Student: A tryptophan on a loop stands out at this site on the target, a CENP-V/GFA domain-containing protein. The target sequence is MAPKDYTGGCHCGLIRWTARIDLENNPTGKCNCTSCLKTRAWELLVAPSDFALHPSSDPANLTDYTFGSKRVHHLFCKTCGVRSFGRGDLPGWLGEFVAVSVVCLEGVSDAEMAGLEVVFRNGREDRYGEEPAVTGHL

The starting minibinder is GLSLVEQMKLAVDAGDVERFRELAKRLKASGSPSVDADRQEVKNYLENRMFYNKKLYKAARQMFRELDAQ

Here is the predicted structure of the unmutated complex.
């Protein structure tokens, strides 16, 4: 399957980016850890080389939240609060990645988005290979 | 010769649940002082495949359950 370039960003337009994604073969995911639950995260991961912040988007307009090991950066538009992407470096596991918010992709119709398969992950128990027992609220 | 961990990663990439199950039993039976680290490395690899490869995710989830059974 051929990857495709998508545009996306926050709500107010201050944060804009492109991401190269094969949407038919890139799993999307929802995790039950408290950070993902509270931010309503529905994400897919791409390599940093497949992601580019638009040149007009100033990184200073991002609020950068980290916790724990501080290896994952949750990036929010400082004006509208939308978390349209994040970054991480988890050596020996997920590697370097950009997490793209699925709902922030442009050019994906409601029907296409609703048809995407979602992988549910039990991050609350640090067992990402396991589906959580309860997923209806994710 | 390939290490047991390397053989397990190859079984993951092939989607070969039967071979993975056999290798997981051998890992537990090895008695190696590195067995816990090796299991964690294989778990990380399985989870990685489930994040990045939709074609392998069903097999990888099954292998995750097999590894836990050991």
């Amino acid at each position: 399957m051929a990857p495709k370039d998508y545009t996306g960003g926050c709500h107010c337009g201050l944060i804009r980016w492109t991401a190269r994604i094969d949407l038919e073969n890139n799993p999307t995911g929802k995790c039950n850890c408290t950070s993902c639950l509270k931010t309503r995260a529905w994400e897919l991961l791409v390599a940093p080389s497949d992601f580019a912040l638009h040149p007009s988007s100033d990184p200073a307009n991002l609020t950068d939240y980290t916790f724990g090991s501080k290896r994952v950066h949750h990036l929010f538009c400082k004006t509208c609060g939308v978390r349209s992407f994040g970054r991480g470096d988890l050596p020996g596991w997920l590697g370097e990645f950009v997490a793209v918010s699925v709902v922030c992709l442009e050019g994906v119709s409601d029907a296409e988005m609703a048809g995407l398969e979602v992988v549910f992950r039990n991050g609350r128990e640090d067992r990402y290979g396991e589906e959580p027992a309860v997923t209806g609220h994710l | 010769g390939l290490s047991l961990v390397e053989q397990m990663k190859l079984a993951v990439d092939a989607g070969d649940v039967e071979r993975f199950r056999e290798l997981a039993k051998r890992l537990k039976a090895s008695g190696s002082p590195s067995v816990d680290a090796d299991r964690q490395e294989v778990k990380n690899y399985l989870e990685n495949r489930m994040f990045y490869n939709k074609k392998l995710y069903k097999a990888a989830r099954q292998m995750f359950r097999e590894l836990d059974a050991q």

Tutor: That is the target's Trp93, whose ring offers both a broad surface and a hydrogen bond donor. All structures and outcomes here are computed rather than measured, so experiments might disagree.

Student: Taking the starting binder as our baseline, do Asn48Leu, Met50Glu and Tyr52Phe together favour or disfavour binding?

Tutor: They are predicted to disfavour it strongly. In the baseline's third helix, Asn48 and Tyr52 hydrogen-bond to the target backbone at Trp93 and Leu94 respectively, while Met50 lies against target Gly129. The variant has no reliable placement, and no single edit can be blamed.

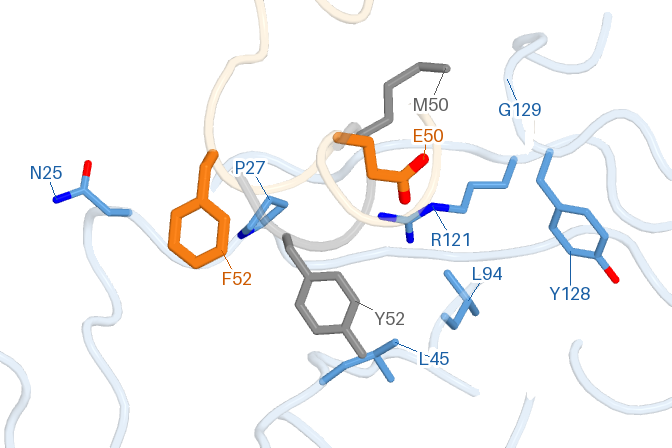
Tyr52Phe and Met50Glu overlaid on the earlier pose near target Leu45, Leu94 and Gly129, with old side chains gray, new ones orange and target residues blue. Here and below, any dashes link polar atoms that lie close in one sampled model; the description keeps to bonds found in a majority of the models.

Student: Would you expect Asn48Leu alone to destabilise the complex?

Tutor: Yes, severely, by prediction. Leucine cannot make the amide's hydrogen bond to the target's Trp93 backbone, which may be why no convincing complex emerges.

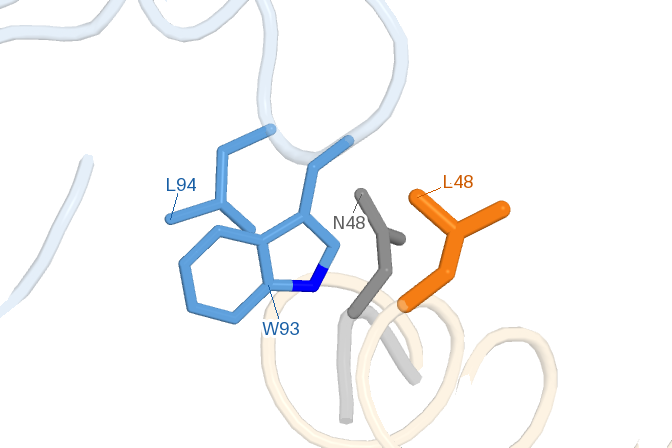
Asn48Leu beside target Trp93 and Leu94.

Student: How does Asn53Ser stack up against the baseline?

Tutor: Far ahead in predicted binding, so it becomes the baseline. In the loop between the third and fourth helices, asparagine grazes target Pro27, and serine grazes Pro27 and Asn25. Such faint contacts don't explain the gain; perhaps the smaller residue suits the turn.

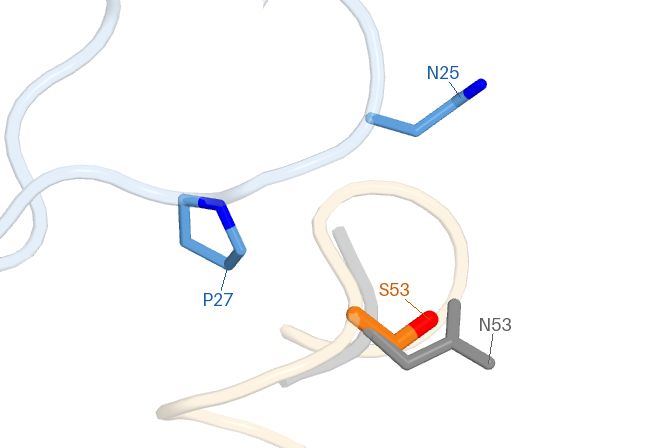
Asn53Ser near target Asn25 and Pro27.

Student: Should Tyr57Ala go into affinity maturation?

Tutor: No, it is predicted to undermine binding. On the fourth helix, tyrosine hydrogen-bonds to target Glu117 and rests against it and Val119. Alanine only brushes Val119, presumably being too short to cover this patch.

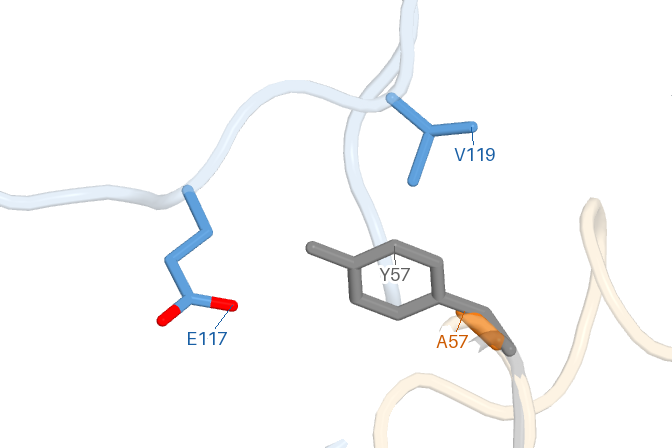
Tyr57Ala beside target Glu117 and Val119.

Student: Does Glu47Ser push affinity up or down?

Tutor: Sharply down, in the prediction. From the third helix, glutamate lies against target Trp93 and Tyr128 and hydrogen-bonds to Trp93 and the backbone of Tyr128 and Gly129. Serine keeps just the Trp93 bond, apparently too short to bridge the two loops.

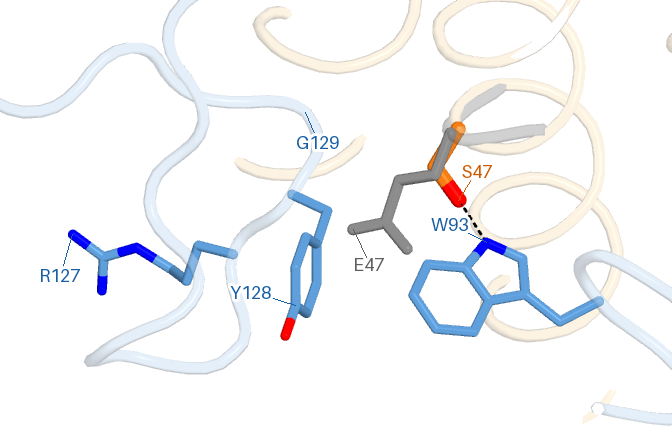
Glu47Ser among target Trp93, Tyr128 and Gly129.

Student: What does Ser53Met do for binding?

Tutor: It is expected to disfavour binding heavily. Serine's light contact with target Asn25 and Pro27 gives way to an uncertain pose. A long side chain may not fit this turn.

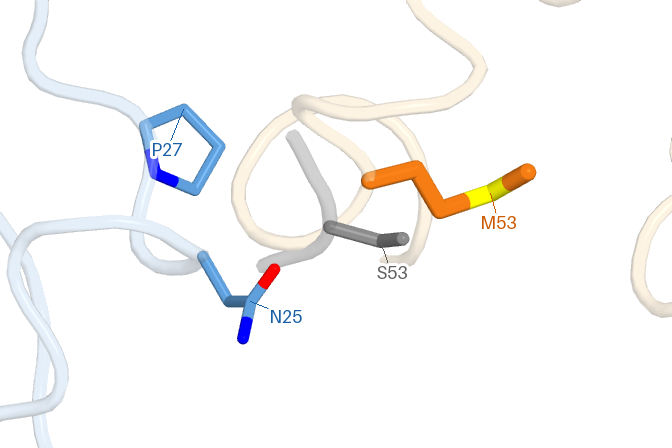
Ser53Met overlaid on the earlier pose near target Asn25 and Pro27.

Student: Would Glu47Gln destabilise the complex?

Tutor: Yes, the modelled complex is much less stable. Glutamine still leans on and bonds to target Trp93, but loses Tyr128 and Gly129. Length alone seems insufficient: a carboxylate can accept backbone hydrogen bonds through both oxygens, whereas an amide has only one.

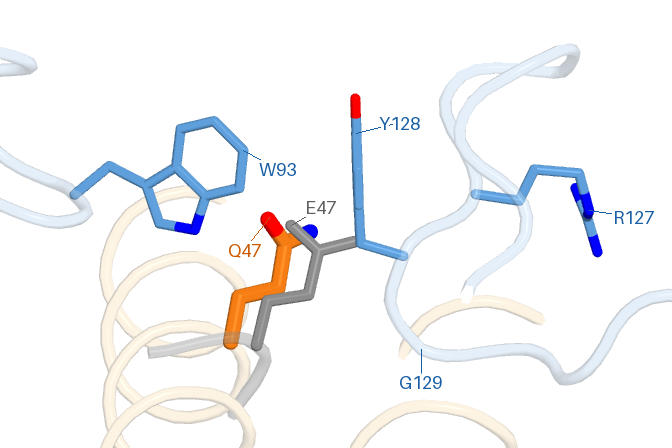
Glu47Gln among target Trp93, Tyr128 and Gly129.

Student: How does a variant with Glu47Asn, Phe51Tyr and Ser53Asp compare?

Tutor: Far behind in predicted binding, with no dependable pose. It shortens and neutralises Glu47, charges the turn, and adds a hydroxyl to Phe51, which nestles from the third helix among target Leu45, Leu94, Arg121 and Tyr128. Any of these could contribute.

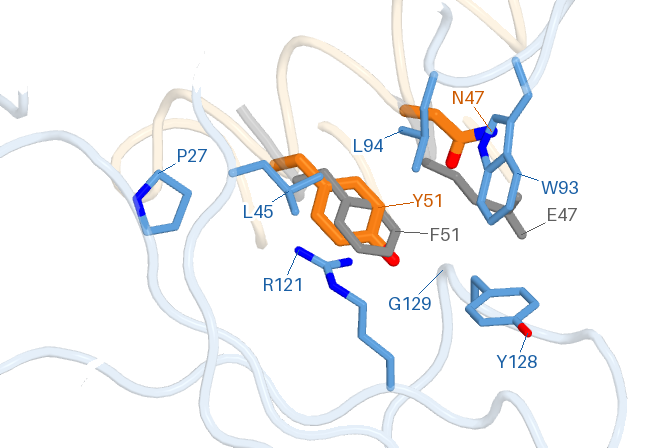
Phe51Tyr and Glu47Asn near target Leu45, Trp93, Leu94 and Tyr128.

Student: With Ser53 in the baseline, should Asn48Leu go into maturation?

Tutor: No, predicted binding again falls steeply and the placement is unresolved. Serine in the turn evidently can't compensate for losing the amide that bonds to the target's Trp93 backbone.

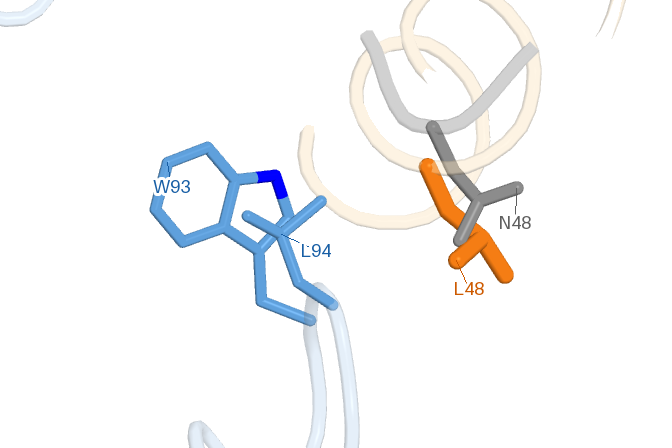
Asn48Leu next to target Trp93 and Leu94.

Student: Which way do Asn44Phe, Met50His and Ser53Ile move affinity?

Tutor: Far down, as modelled. In the baseline's third helix, Asn44 touches target Trp93, and Met50 meets Gly129 and bonds through its backbone to Arg121. Rings at both positions and a branched residue in the turn might crowd the interface, but without a credible pose that is a guess.

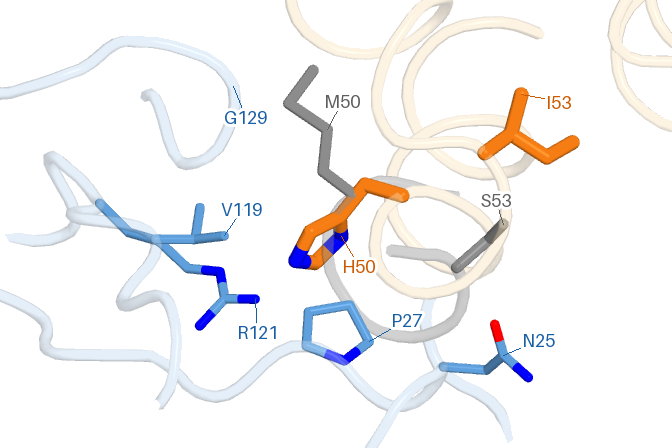
Met50His and Ser53Ile overlaid on the earlier pose near target Pro27, Arg121 and Gly129.

Student: Does Phe64Tyr favour or disfavour binding?

Tutor: It is predicted to favour binding and joins the baseline. This fourth-helix ring stays against target Gly129 and gains a hydrogen bond to its backbone, while the binder's Glu47 and Arg61 lose theirs. The hydroxyl seems a good partner for that stretch of backbone.

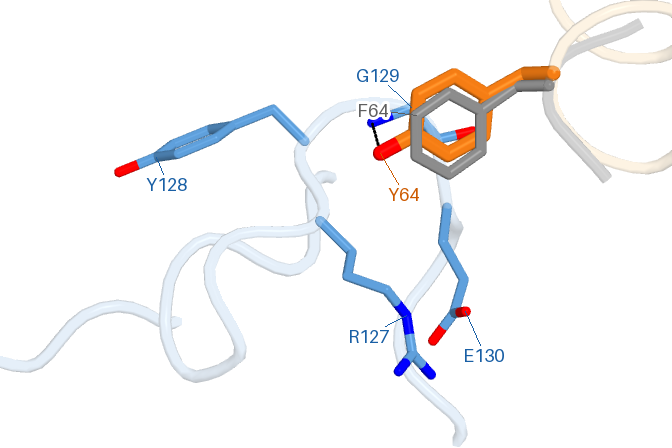
Phe64Tyr beside target Arg127, Tyr128, Gly129 and Glu130.

Student: Would you expect Ala37Glu to destabilise the complex?

Tutor: No, computed stability stays about the same. Neither residue makes lasting target contact from this part of the third helix. The baseline keeps alanine.

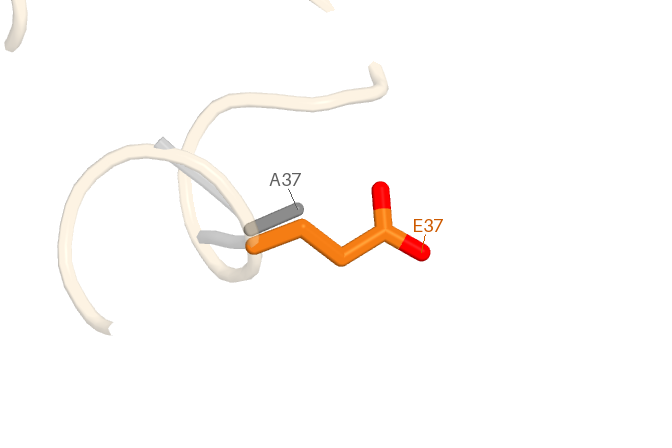
Ala37Glu, with no target residue close enough to draw.

Student: Where does Phe51Arg stand against the baseline?

Tutor: Far behind in predicted binding, with no trustworthy pose. Phenylalanine's contacts with target Leu45, Leu94 and Tyr128 are largely hydrophobic. Arginine would bring a positive charge there, next to the target's Arg121, which is probably a poor match.

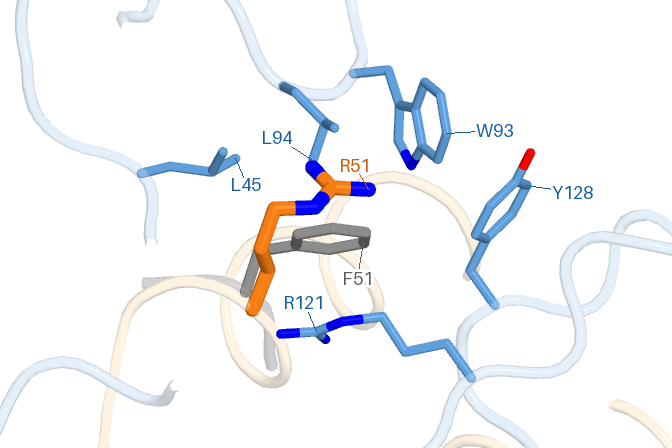
Phe51Arg overlaid on the earlier pose among target Leu45, Leu94, Arg121 and Tyr128.

Student: Should Val35Glu, Tyr45Phe and Asp68Met go into maturation?

Tutor: Yes, together they boost predicted binding, and all enter the baseline. Binder positions 35 and 45, in the third helix, make no persistent target contact before or after. On the fourth helix, Asp68 sat near the like-charged target Glu130, whereas methionine lies along Arg127.

Elsewhere, binder Lys43 gains a salt bridge to target Asp126, and binder Tyr64 gains contact with Arg127 and a bond to the Tyr128 backbone, though binder Arg61 loses its salt bridge to Glu131. Relieving repulsion may help, but no edit is isolated.

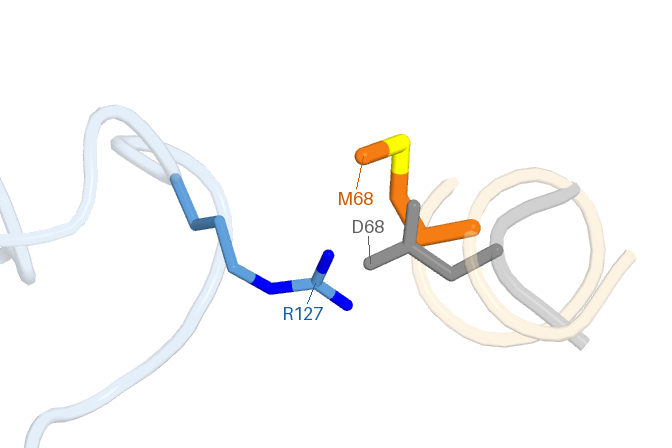
Asp68Met beside target Arg127.

Student: Does Asn44Pro send affinity up or down?

Tutor: Down, by prediction. Proline still touches target Trp93 but loses asparagine's hydrogen bond to the Gly92 backbone, and binder Tyr64 loses its bond to Gly129. Proline may also strain the helix.

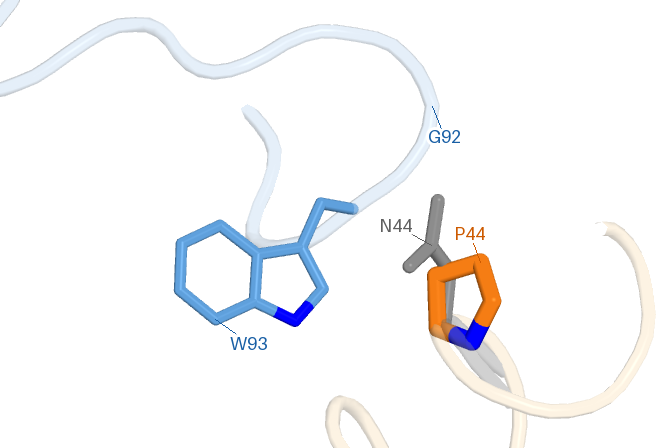
Asn44Pro beside target Gly92 and Trp93.

Student: Do Glu47Tyr, Met50Gln and Phe51Val together favour binding?

Tutor: They are predicted to disfavour it greatly. Tyr47 touches target Trp93, Leu94, Arg121 and Tyr128 but makes none of glutamate's hydrogen bonds. Gln50 adds a bond to the target's Gly129 backbone, while Val51 keeps both leucines and loses Arg121 and Tyr128. Binder Lys43 also lets go of Asp126. The new contacts apparently can't repay these combined losses.

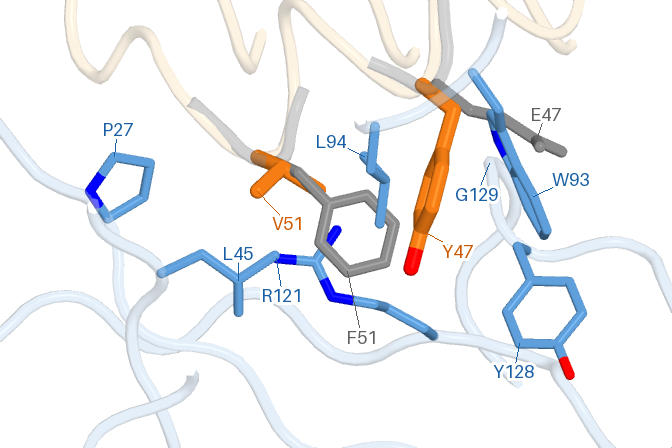
Glu47Tyr and Phe51Val among target Leu45, Trp93, Leu94, Arg121 and Tyr128.

Student: Would Asn48Leu, Met50Asp and Ser53Glu destabilise the complex?

Tutor: Yes, markedly in the prediction, and no clear pose remains. Acids replace residues that touched target Gly129, Asn25 and Pro27. Since Asn48Leu alone was so damaging on earlier baselines, we learn little about them.

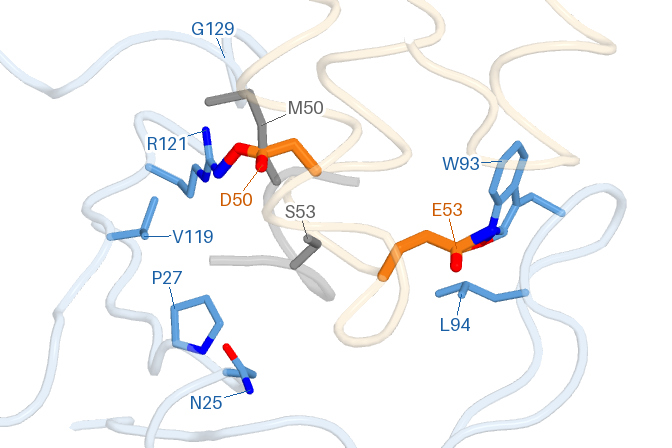
Met50Asp and Ser53Glu near target Asn25, Pro27, Arg121 and Gly129.

Student: How does Tyr64Phe stack up on this baseline?

Tutor: Far behind in predicted binding, with an uncertain placement. Tyrosine now lies along target Arg127, Gly129 and Glu130 and bonds to the backbone of Tyr128 and Gly129, presumably through its hydroxyl. Earlier designs managed with phenylalanine, so this baseline may lean more heavily on those bonds.

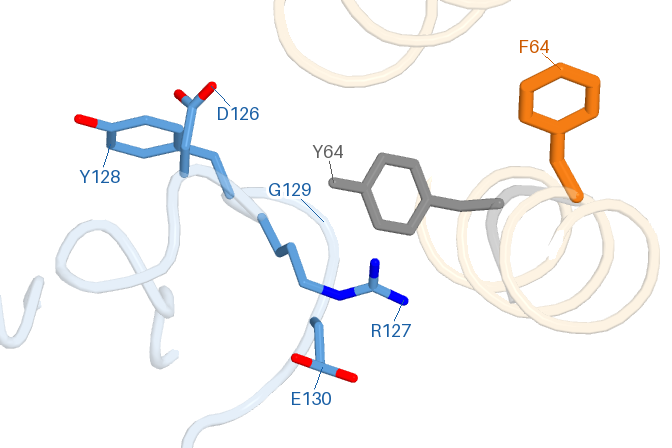
Tyr64Phe overlaid on the earlier pose beside target Arg127, Tyr128, Gly129 and Glu130.

Student: Should Glu22Gln, Glu47Tyr and Tyr64Leu go into maturation?

Tutor: No, predicted binding drops drastically, without a reliable pose. Glu22, in the second helix, has no regular target contact. The other edits replace two side chains that bond to the target's Tyr128 backbone, a plausible cause, though the effects can't be separated.

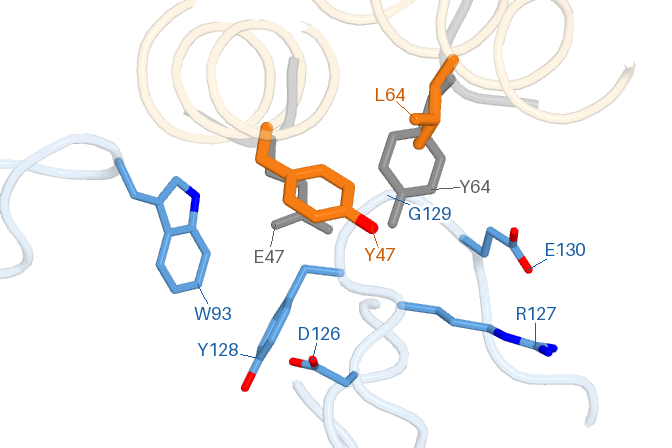
Glu47Tyr and Tyr64Leu near target Trp93, Tyr128 and Gly129.

Student: Which design comes out best overall?

Tutor: The one carrying Val35Glu, Tyr45Phe, Asn53Ser, Phe64Tyr and Asp68Met. It is predicted to bind far better than the start, with a confidently modelled interface. Its sequence is GLSLVEQMKLAVDAGDVERFRELAKRLKASGSPSEDADRQEVKNFLENRMFYSKKLYKAARQMYRELMAQ

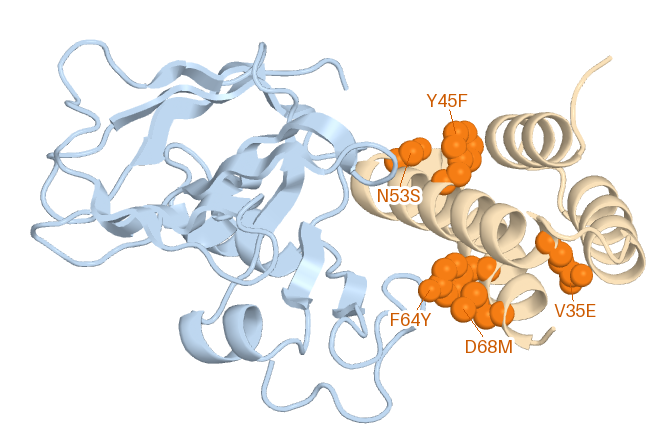
The final complex, with the target pale blue, the binder pale orange and side chains that differ from the start as orange spheres.

Student: So what does this target want from a binder?

Tutor: The predictions favour hydrogen bonds to its loop backbones around a hydrophobic centre. On the binder, that means glutamate at 47 to bridge target Trp93 and Tyr128, asparagines at 44 and 48 for the Gly92 and Trp93 backbone, and tyrosine at 64 for the Tyr128 and Gly129 backbone. Phenylalanine at 51 fills the centre by target Leu45 and Leu94, with tyrosine at 57 against Val119 and a small serine in the turn at 53. Binder Lys43, Met50, Tyr52 and Met68 also make contact, but none is tested alone.

They argue against shortening or neutralising Glu47, leucine at 48, proline at 44, arginine at 51, bulk at 53, trimming Tyr57 to alanine, and removing the hydroxyl of Tyr64.